Q: The target is a transcriptional antiterminator from Bernardetia: MQNQKYIPVDCGFYDNLEAFATTQKIIEINYLDTDYDKIINQTIKVKDLETKNGEEFMIFEETKNSESNSEKIKIRLDRLINIDGIEVPKNGESCIL

The starting binder is a nanobody, numbered sequentially along its chain: QVQLQESGGGLVQAGGSLRLSCAASGNTSSIYIMGWYRQAPGKERELVASILLDLLPIYADSVKGRFTISRDNAKNTVYLQMNSLKPEDTAVYYCAAQTHLVPGSVTLGEENVDYWGQGTQVTVSS

Modelled complex:
Amino acid sequence: MQNQKYIPVDCGFYDNLEAFATTQKIIEINYLDTDYDKIINQTIKVKDLETKNGEEFMIFEETKNSESNSEKIKIRLDRLINIDGIEVPKNGESCIL
Amino acid sequence: QVQLQESGGGLVQAGGSLRLSCAASGNTSSIYIMGWYRQAPGKERELVASILLDLLPIYADSVKGRFTISRDNAKNTVYLQMNSLKPEDTAVYYCAAQTHLVPGSVTLGEENVDYWGQGTQVTVSS
């Protein structure tokens, strides 16, 4: 597995993710699994965002059938491929200074 | 509505190098996977290399360590650097693009290719 150096996401995109968490919006995402060998498709609610050591993470829960038993999942934002069919932007100004 | 244009093919002696390029044009939003297939005379077309966005290169075993795929998303162009070429690499090389995602896979499966290039000949002489 290749451990890539993290490049921060576009700041406007990060702000959009924060808005999803605040509004409890249900979104459909595609992202890479931990081993970077499968694409995972899930319908989720964003629960929180976290920045640690210059890396940005999204914490979310799958919105399937059981709300009370949902496991929280944390992914580094470079694992995201698209949201609601819209590709994650590659260019832009980072929020991290 | 996506057009793929290959370039960089040609004749080279064994042990030499070539660099293939494939530029995508037209409605290029959401080209998730690009890559290269090749077909030698009398053989089935086979995957050579693919890349998801500008990440996660995947190679056929026969080319690992010799070929490198890369992608410039700003130009919607994929490259295949081919080093240490062998006569067995002689084939028509086709650029391929997949504009949809298949959950559970990152591989550019032939049945999932949405657009093909016209092909560029690579000939490796001994």
């Amino acid at each position: 597995m290749q451990n890539q150096k993290y490049i921060p996401v576009d700041c406007g995109f990060y702000d959009n993710l924060e808005a999803f968490a605040t509004t409890q919006k249900i979104i459909e995402i595609n992202y890479l699994d931990t081993d970077y060998d499968k694409i995972i498709n899930q319908t989720i609610k964003v629960k929180d965002l976290e920045t640690k050591n210059g890396e940005e993470f999204m914490i979310f829960e799958e919105t399937k059938n059981s709300e009370s038993n949902s496991e929280k999942i944390k992914i580094r934002l470079d694992r995201l491929i698209n949201i609601d069919g819209i590709e994650v932007p590659k260019n832009g100004e980072s929020c991290i200074l | 509505q996506v057009q793929l244009q290959e370039s960089g093919g040609g004749l080279v002696q064994a042990g030499g190098s070539l660099r293939l390029s494939c530029a995508a044009s037209g409605n290029t939003s959401s080209i998730y996977i690009m890559g290269w297939y090749r077909q030698a005379p009398g053989k089935e077309r086979e995957l050579v290399a693919s890349i998801l966005l500008d990440l996660l290169p995947i190679y056929a075993d026969s080319v690992k360590g010799r070929f490198t795929i890369s992608r410039d998303n700003a130009k919607n162009t994929v490259y295949l650097q081919m080093n240490s070429l062998k006569p067995e690499d002689t084939a028509v090389y086709y650029c391929a693009a997949q504009t949809h995602l298949v959950p559970g896979s990152v591989t550019l499966g032939e049945e999932n290719v949405d657009y093909w290039g016209q092909g560029t000949q690579v000939t490796v002489s001994s």

A: All structures and outcomes here are computational predictions, with no experimental check.

Q: What do the binder mutations L56R and H100I do in the first round?

A: Predicted affinity is essentially unchanged. In CDR2, Arg56 trades leucine's packing against target Leu32 and Tyr36 for a salt bridge with Asp37, perhaps an even exchange. CDR3 position 100 makes no lasting contact either way. The starting design remains the template, the best so far.

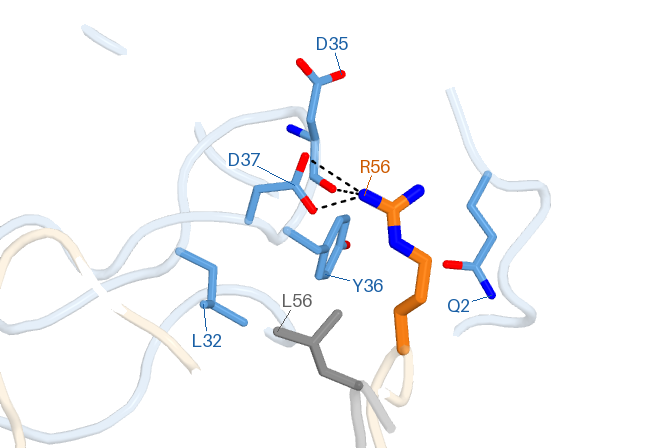
L56R near target Leu32, Tyr36 and Asp37, with the old side chain gray, the new one orange and target residues blue. Here and below, any dashes link polar atoms that lie close in one sampled model; the text goes by what most predictions agree on, which may be fewer bonds.

Q: What about L52I, G104A and V106A?

A: The variant ranks lower and has no reliable docked structure. In the template, Leu52 rests on target Leu32, Gly104 forms a backbone-to-backbone hydrogen bond with Ile39, and Val106 lies against Asp37, Lys38 and Ile39. Shrinking the valine may cost packing, but any of the three could be responsible.

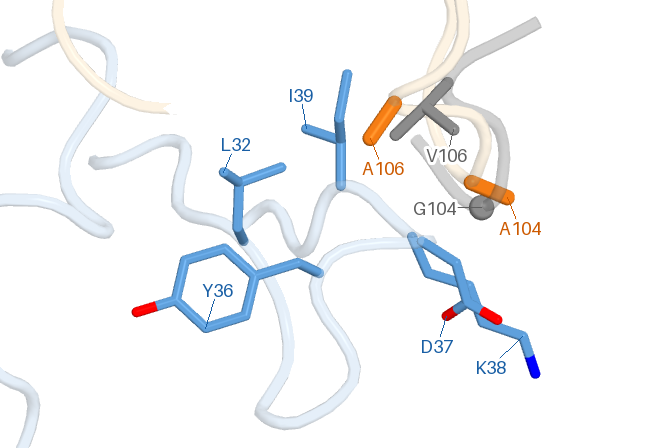
V106A and G104A beside target Asp37, Lys38 and Ile39.

Q: And Y32N, L53K and G104Y?

A: Together they are predicted to impair binding, leaving the pose uncertain. In CDR1, Tyr32 normally covers target Ile81 and hydrogen-bonds to Asn82, a reach asparagine probably lacks. Lys53 also adds charge near target Glu87 and Lys90, and Tyr104 adds bulk at the backbone bond.

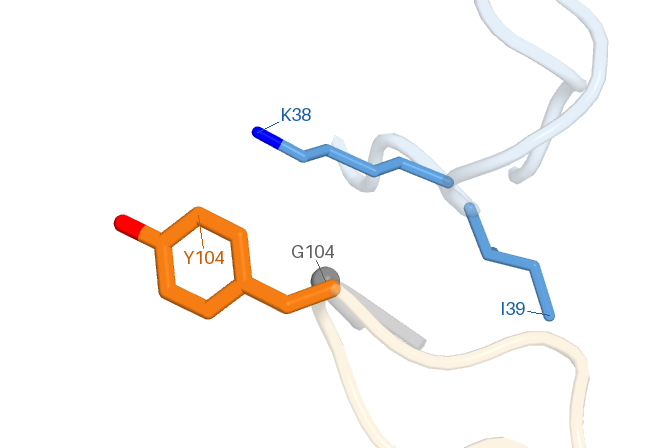
G104Y laid onto the template's pose, near target Lys38 and Ile39.

Q: How does L101T fare alone?

A: Predicted affinity falls, and no dependable binding mode emerges. Binder Leu101 sits against target Asn30, Ile39 and Ile81, all in strands. Threonine is shorter and more polar, so it probably covers the two isoleucines poorly.

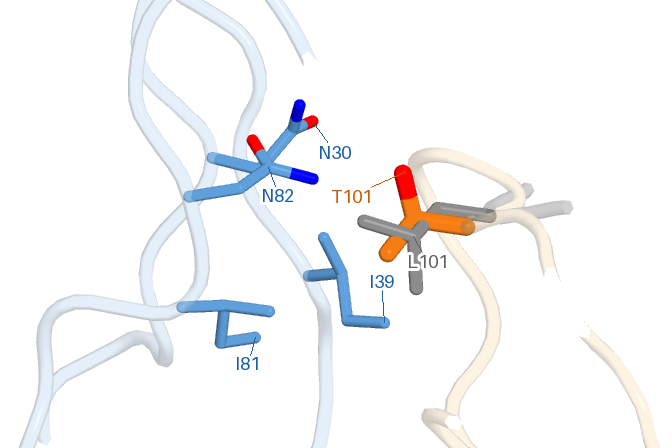
L101T among target Asn30, Ile39 and Ile81.

Q: What happens with L101K and P103R?

A: This pair ranks lower too, without a trustworthy pose. Lysine brings charge to the largely hydrophobic patch under Leu101, while arginine replaces the rigid proline touching target Asn41. The first fits a need for nonpolar bulk at 101, though the effects cannot be separated.

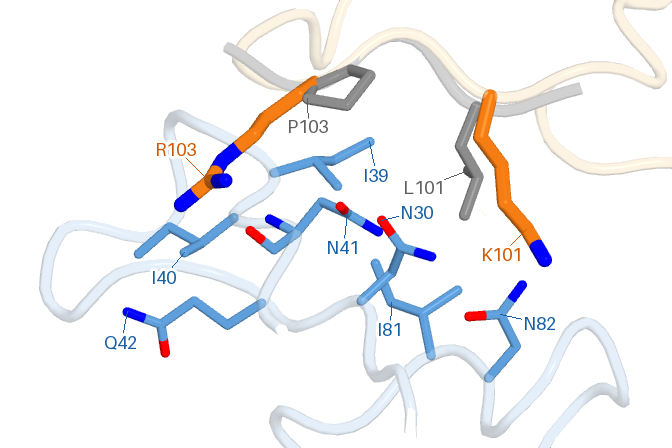
L101K and P103R placed on the template's pose, near target Asn30, Ile39, Asn41 and Ile81.

Q: What of V102L with G104K?

A: They are predicted to be harmful, and the binder's placement becomes unclear. Val102 only grazes target Ile39, whereas Gly104 bonds to its backbone. A lysine there might disturb the loop or repel target Lys38, but the leucine could also contribute.

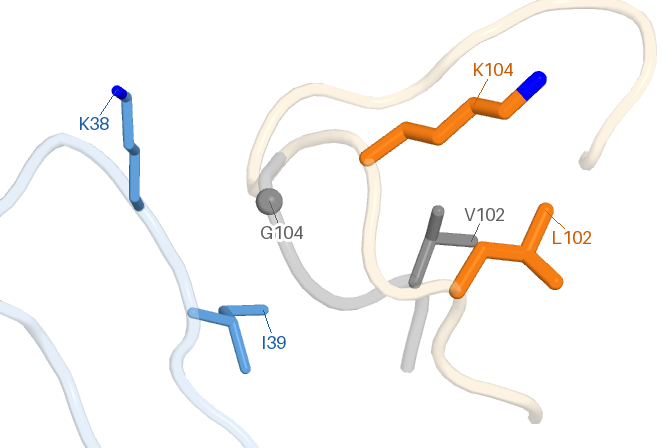
G104K and V102L overlaid on the template's pose, beside target Lys38 and Ile39.

Q: And L53F, P103R and G104S?

A: Predicted affinity drops, again with no reliable complex. Phenylalanine enlarges a residue that brushes target Ile81, Glu87 and Lys90. The other two mutations may reshape the CDR3 stretch meeting Asn41 and Ile39. The starting design is still the template.

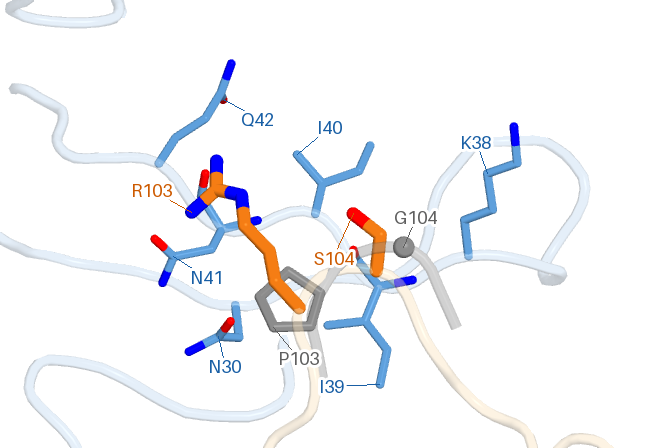
P103R and G104S set on the template's pose, near target Ile39 and Asn41.

Q: What comes of L56A, I58T and S105T?

A: They are predicted to improve binding, and this becomes the template. Ala56 keeps contact with target Tyr36 but releases Leu32, which binder Leu55 now takes up. Binder Tyr32 also reaches target Glu87. Position 58 stays out of steady contact and 105 still skims Ile39, so a resettled CDR2 is a plausible but unproven explanation.

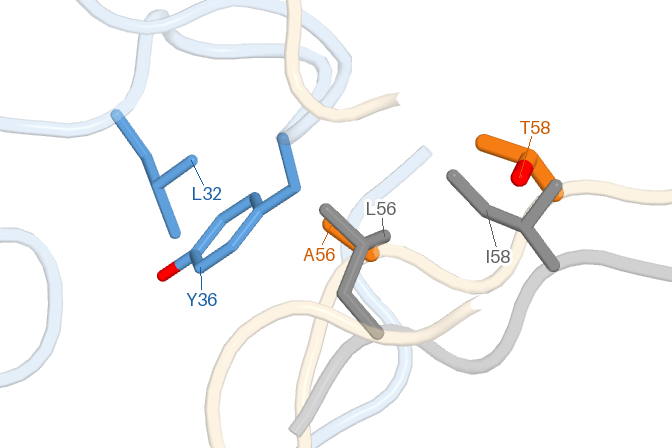
L56A and I58T with target Leu32 and Tyr36.

Q: What does T28I do?

A: It ranks higher and is carried forward. Neither threonine nor isoleucine at this CDR1 position holds a contact with the target. However, binder Ser30 gains a hydrogen bond to target Glu87, and Tyr32 now packs against Asn82, suggesting an indirect effect on how the loop sits.

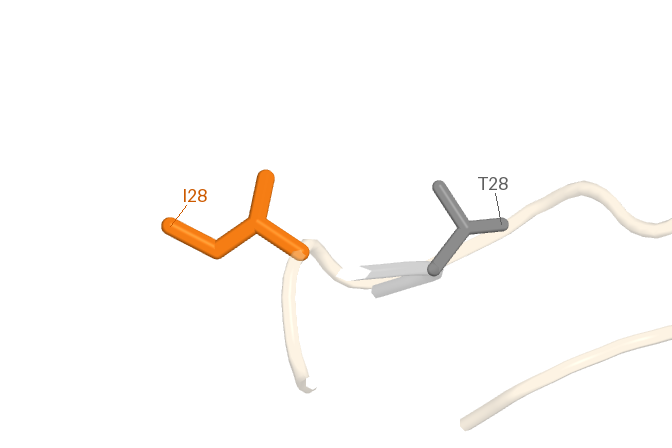
T28I with the old binder laid onto the new pose and no target residue close enough to draw.

Q: How about L101I and G104P?

A: Predicted affinity rises, making this the new template. Position 101 stays hydrophobic and against target Asn30, but shifts from Ile81 to Ile39. Binder Leu53 picks up Ile81, and Pro103 gains Ile39. Pro104 keeps the backbone bond to Ile39, presumably through its carbonyl, since proline has no amide hydrogen. It may also stiffen the loop, though neither mutation earns the credit alone.

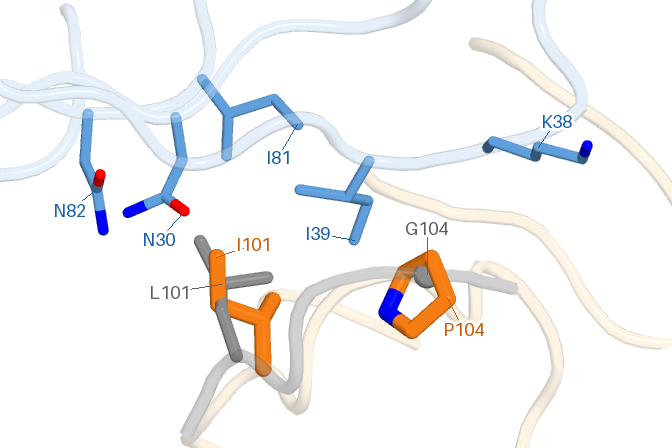
L101I and G104P near target Asn30, Ile39 and Ile81.

Q: What is the effect of D54T?

A: It is predicted to impair binding severely, with no convincing pose left. Binder Asp54 only brushes target Lys90, so the contacts hardly explain so large a loss. Its negative charge may attract that lysine, or its side chain may support the CDR2 turn.

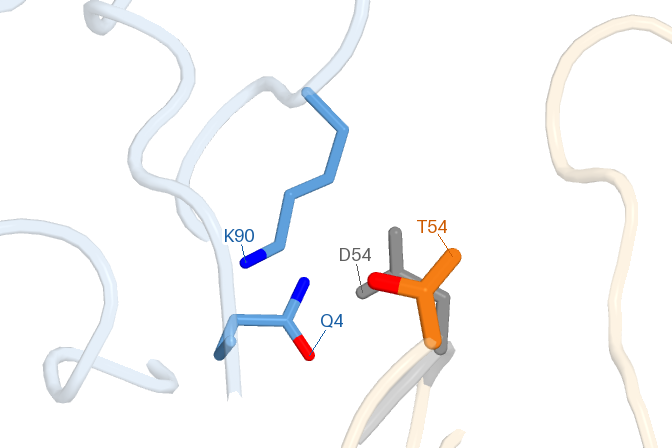
D54T laid onto the template's pose, near target Gln4 and Lys90.

Q: And T105N?

A: It is predicted to be harmless, with no clear gain, so the template keeps threonine. Both side chains make only glancing contact with target Ile39, which probably leaves room for either small polar residue.

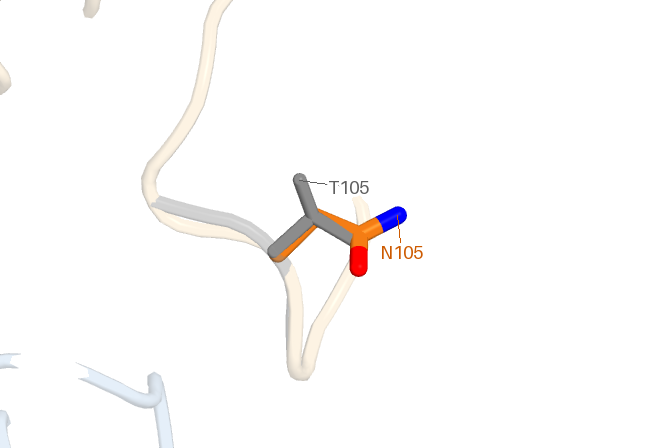
T105N, with no target residue near enough to be shown.

Q: What follows from L53I, L55G and A56G?

A: The design ranks far lower and cannot be placed with confidence. Leu53 had rested on target Ile81, and Leu55 on Leu32 and Tyr36, which Ala56 lightly touched. Two glycines strip away nonpolar surface and probably loosen CDR2, while the branched Ile53 may fit differently.

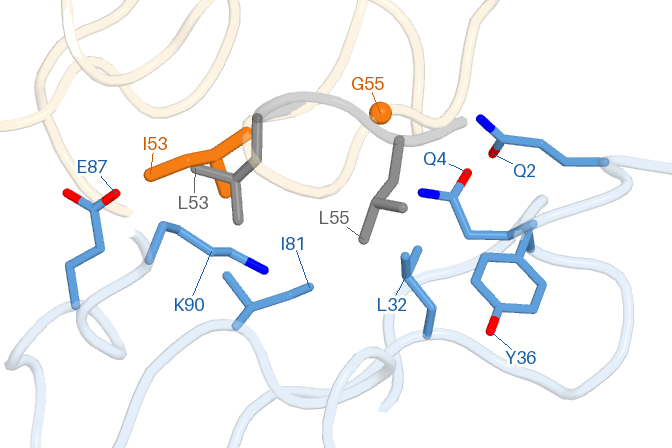
L53I and L55G overlaid on the template's pose, near target Leu32, Tyr36 and Ile81.

Q: What about S30R and I31N?

A: Predicted affinity falls sharply, and the docking becomes unreliable. Binder Ser30 had hydrogen-bonded to target Glu87, with Ile31 just touching it. Arginine could pair with glutamate in principle, but may be too long here. Losing the hydrophobic Ile31 could also unsettle CDR1.

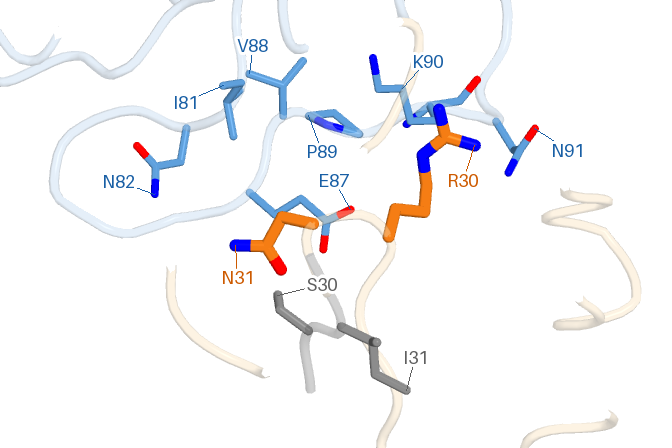
S30R and I31N placed on the template's pose, around target Glu87 and Lys90.

Q: How does L53Y do?

A: It ranks lower. Leucine packed only against target Ile81, while tyrosine also reaches Glu87 and Lys90 and hydrogen-bonds to Glu87 and the Ile81 backbone. Yet binder Leu52 loses target Leu32. The larger ring may displace CDR2, so extra contacts need not mean a better fit.

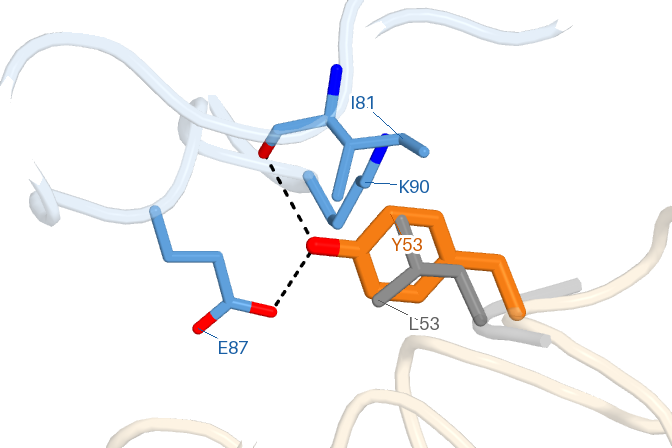
L53Y among target Ile81, Glu87 and Lys90.

Q: And P57T, P103I and P104G?

A: These are predicted to be very harmful. Position 57 makes no steady contact before or after. Ile103 keeps target Asn41 but loses Ile39, although Gly104 preserves the backbone bond. Binder Val106 also leaves Ile39, and Tyr32 stops packing on target Asn82. Removing three prolines may leave the loops too flexible.

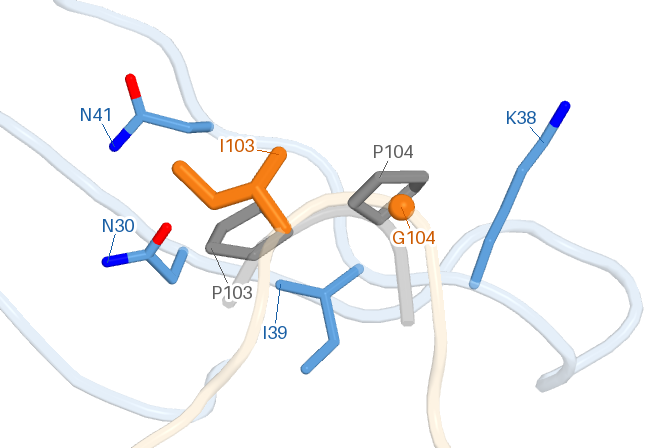
P103I and P104G beside target Ile39 and Asn41.

Q: What happens with Y32I, L53Y and P57A?

A: The combination ranks much lower. Ile32 retains target Glu87 but gives up Ile81 and Asn82, including the hydrogen bond. Tyr53 again bonds to Glu87, while binder Ser30 no longer does, and Ala57 stays out of contact. Binder Ala56 and Ile101 gain packing on target Tyr36 and Ile81, respectively. Since L53Y alone costs less, losing Tyr32 probably adds to the damage, though P57A may too.

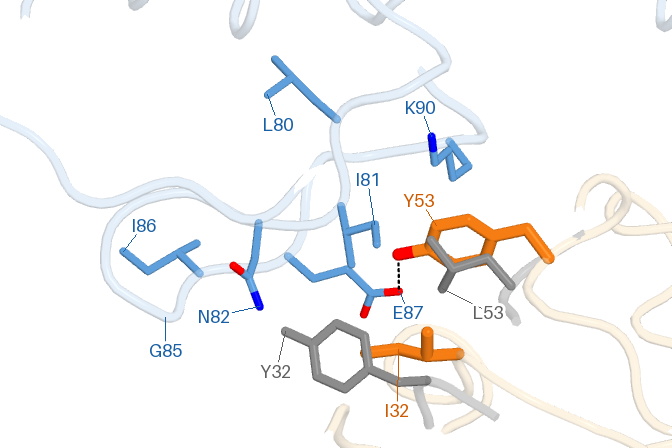
Y32I and L53Y near target Ile81, Asn82 and Glu87.

Q: What do L55I, P104S and T105D give?

A: They are predicted to impair binding. Ile55 keeps target Leu32 but swaps Tyr36 for Gln4, adding packing and a backbone hydrogen bond there. Ser104 still bonds to Ile39, but binder Pro103 slips off it, and Asp105 merely skims target Asp37, Lys38 and Ile39. Lost hydrophobic packing may outweigh the new bond.

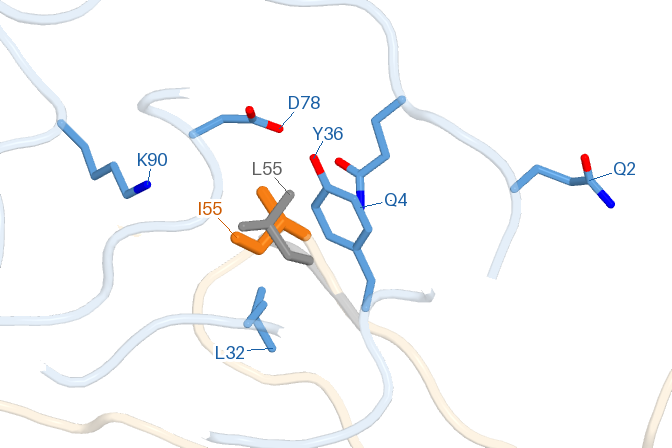
L55I near target Gln4, Leu32 and Tyr36.

Q: Which design is best overall?

A: The template from round ten, carrying T28I, L56A, I58T, L101I, G104P and S105T. It ranks far higher than the start, with moderate confidence in its predicted interface.

Its sequence is: QVQLQESGGGLVQAGGSLRLSCAASGNISSIYIMGWYRQAPGKERELVASILLDLAPTYADSVKGRFTISRDNAKNTVYLQMNSLKPEDTAVYYCAAQTHIVPPTVTLGEENVDYWGQGTQVTVSS

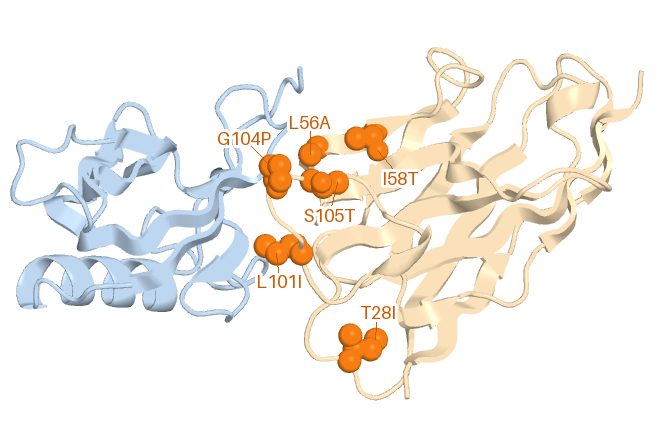
The final complex, with the target pale blue, the binder pale orange and side chains that differ from the start as orange spheres.

Q: What does this target want from a binder?

A: The predictions favor hydrophobic cover over target Leu32, Ile39 and Ile81, with a few hydrogen bonds around it. In CDR3, that means Ile101 against target Asn30 and Ile39, Pro103 against Ile39 and Asn41, Pro104 holding the backbone bond, and Val106 along Asp37 to Ile39. CDR2 is best served by leucines at 52, 53 and 55, with Asp54 retained. CDR1 supplies a small hydrogen-bonding Ser30 for target Glu87 and an aromatic Tyr32 for Ile81 and Asn82, apparently helped indirectly by Ile28. Framework Asn73 adds a backbone hydrogen bond to target Asn91.

The predictions disfavor threonine at 54 or 101 and tyrosine at 53. With less certainty, since these mutations came in groups, they also argue against glycines at 55 and 56, long charged side chains at 30, 101, 103 or 104, and giving up Tyr32 or the CDR3 prolines.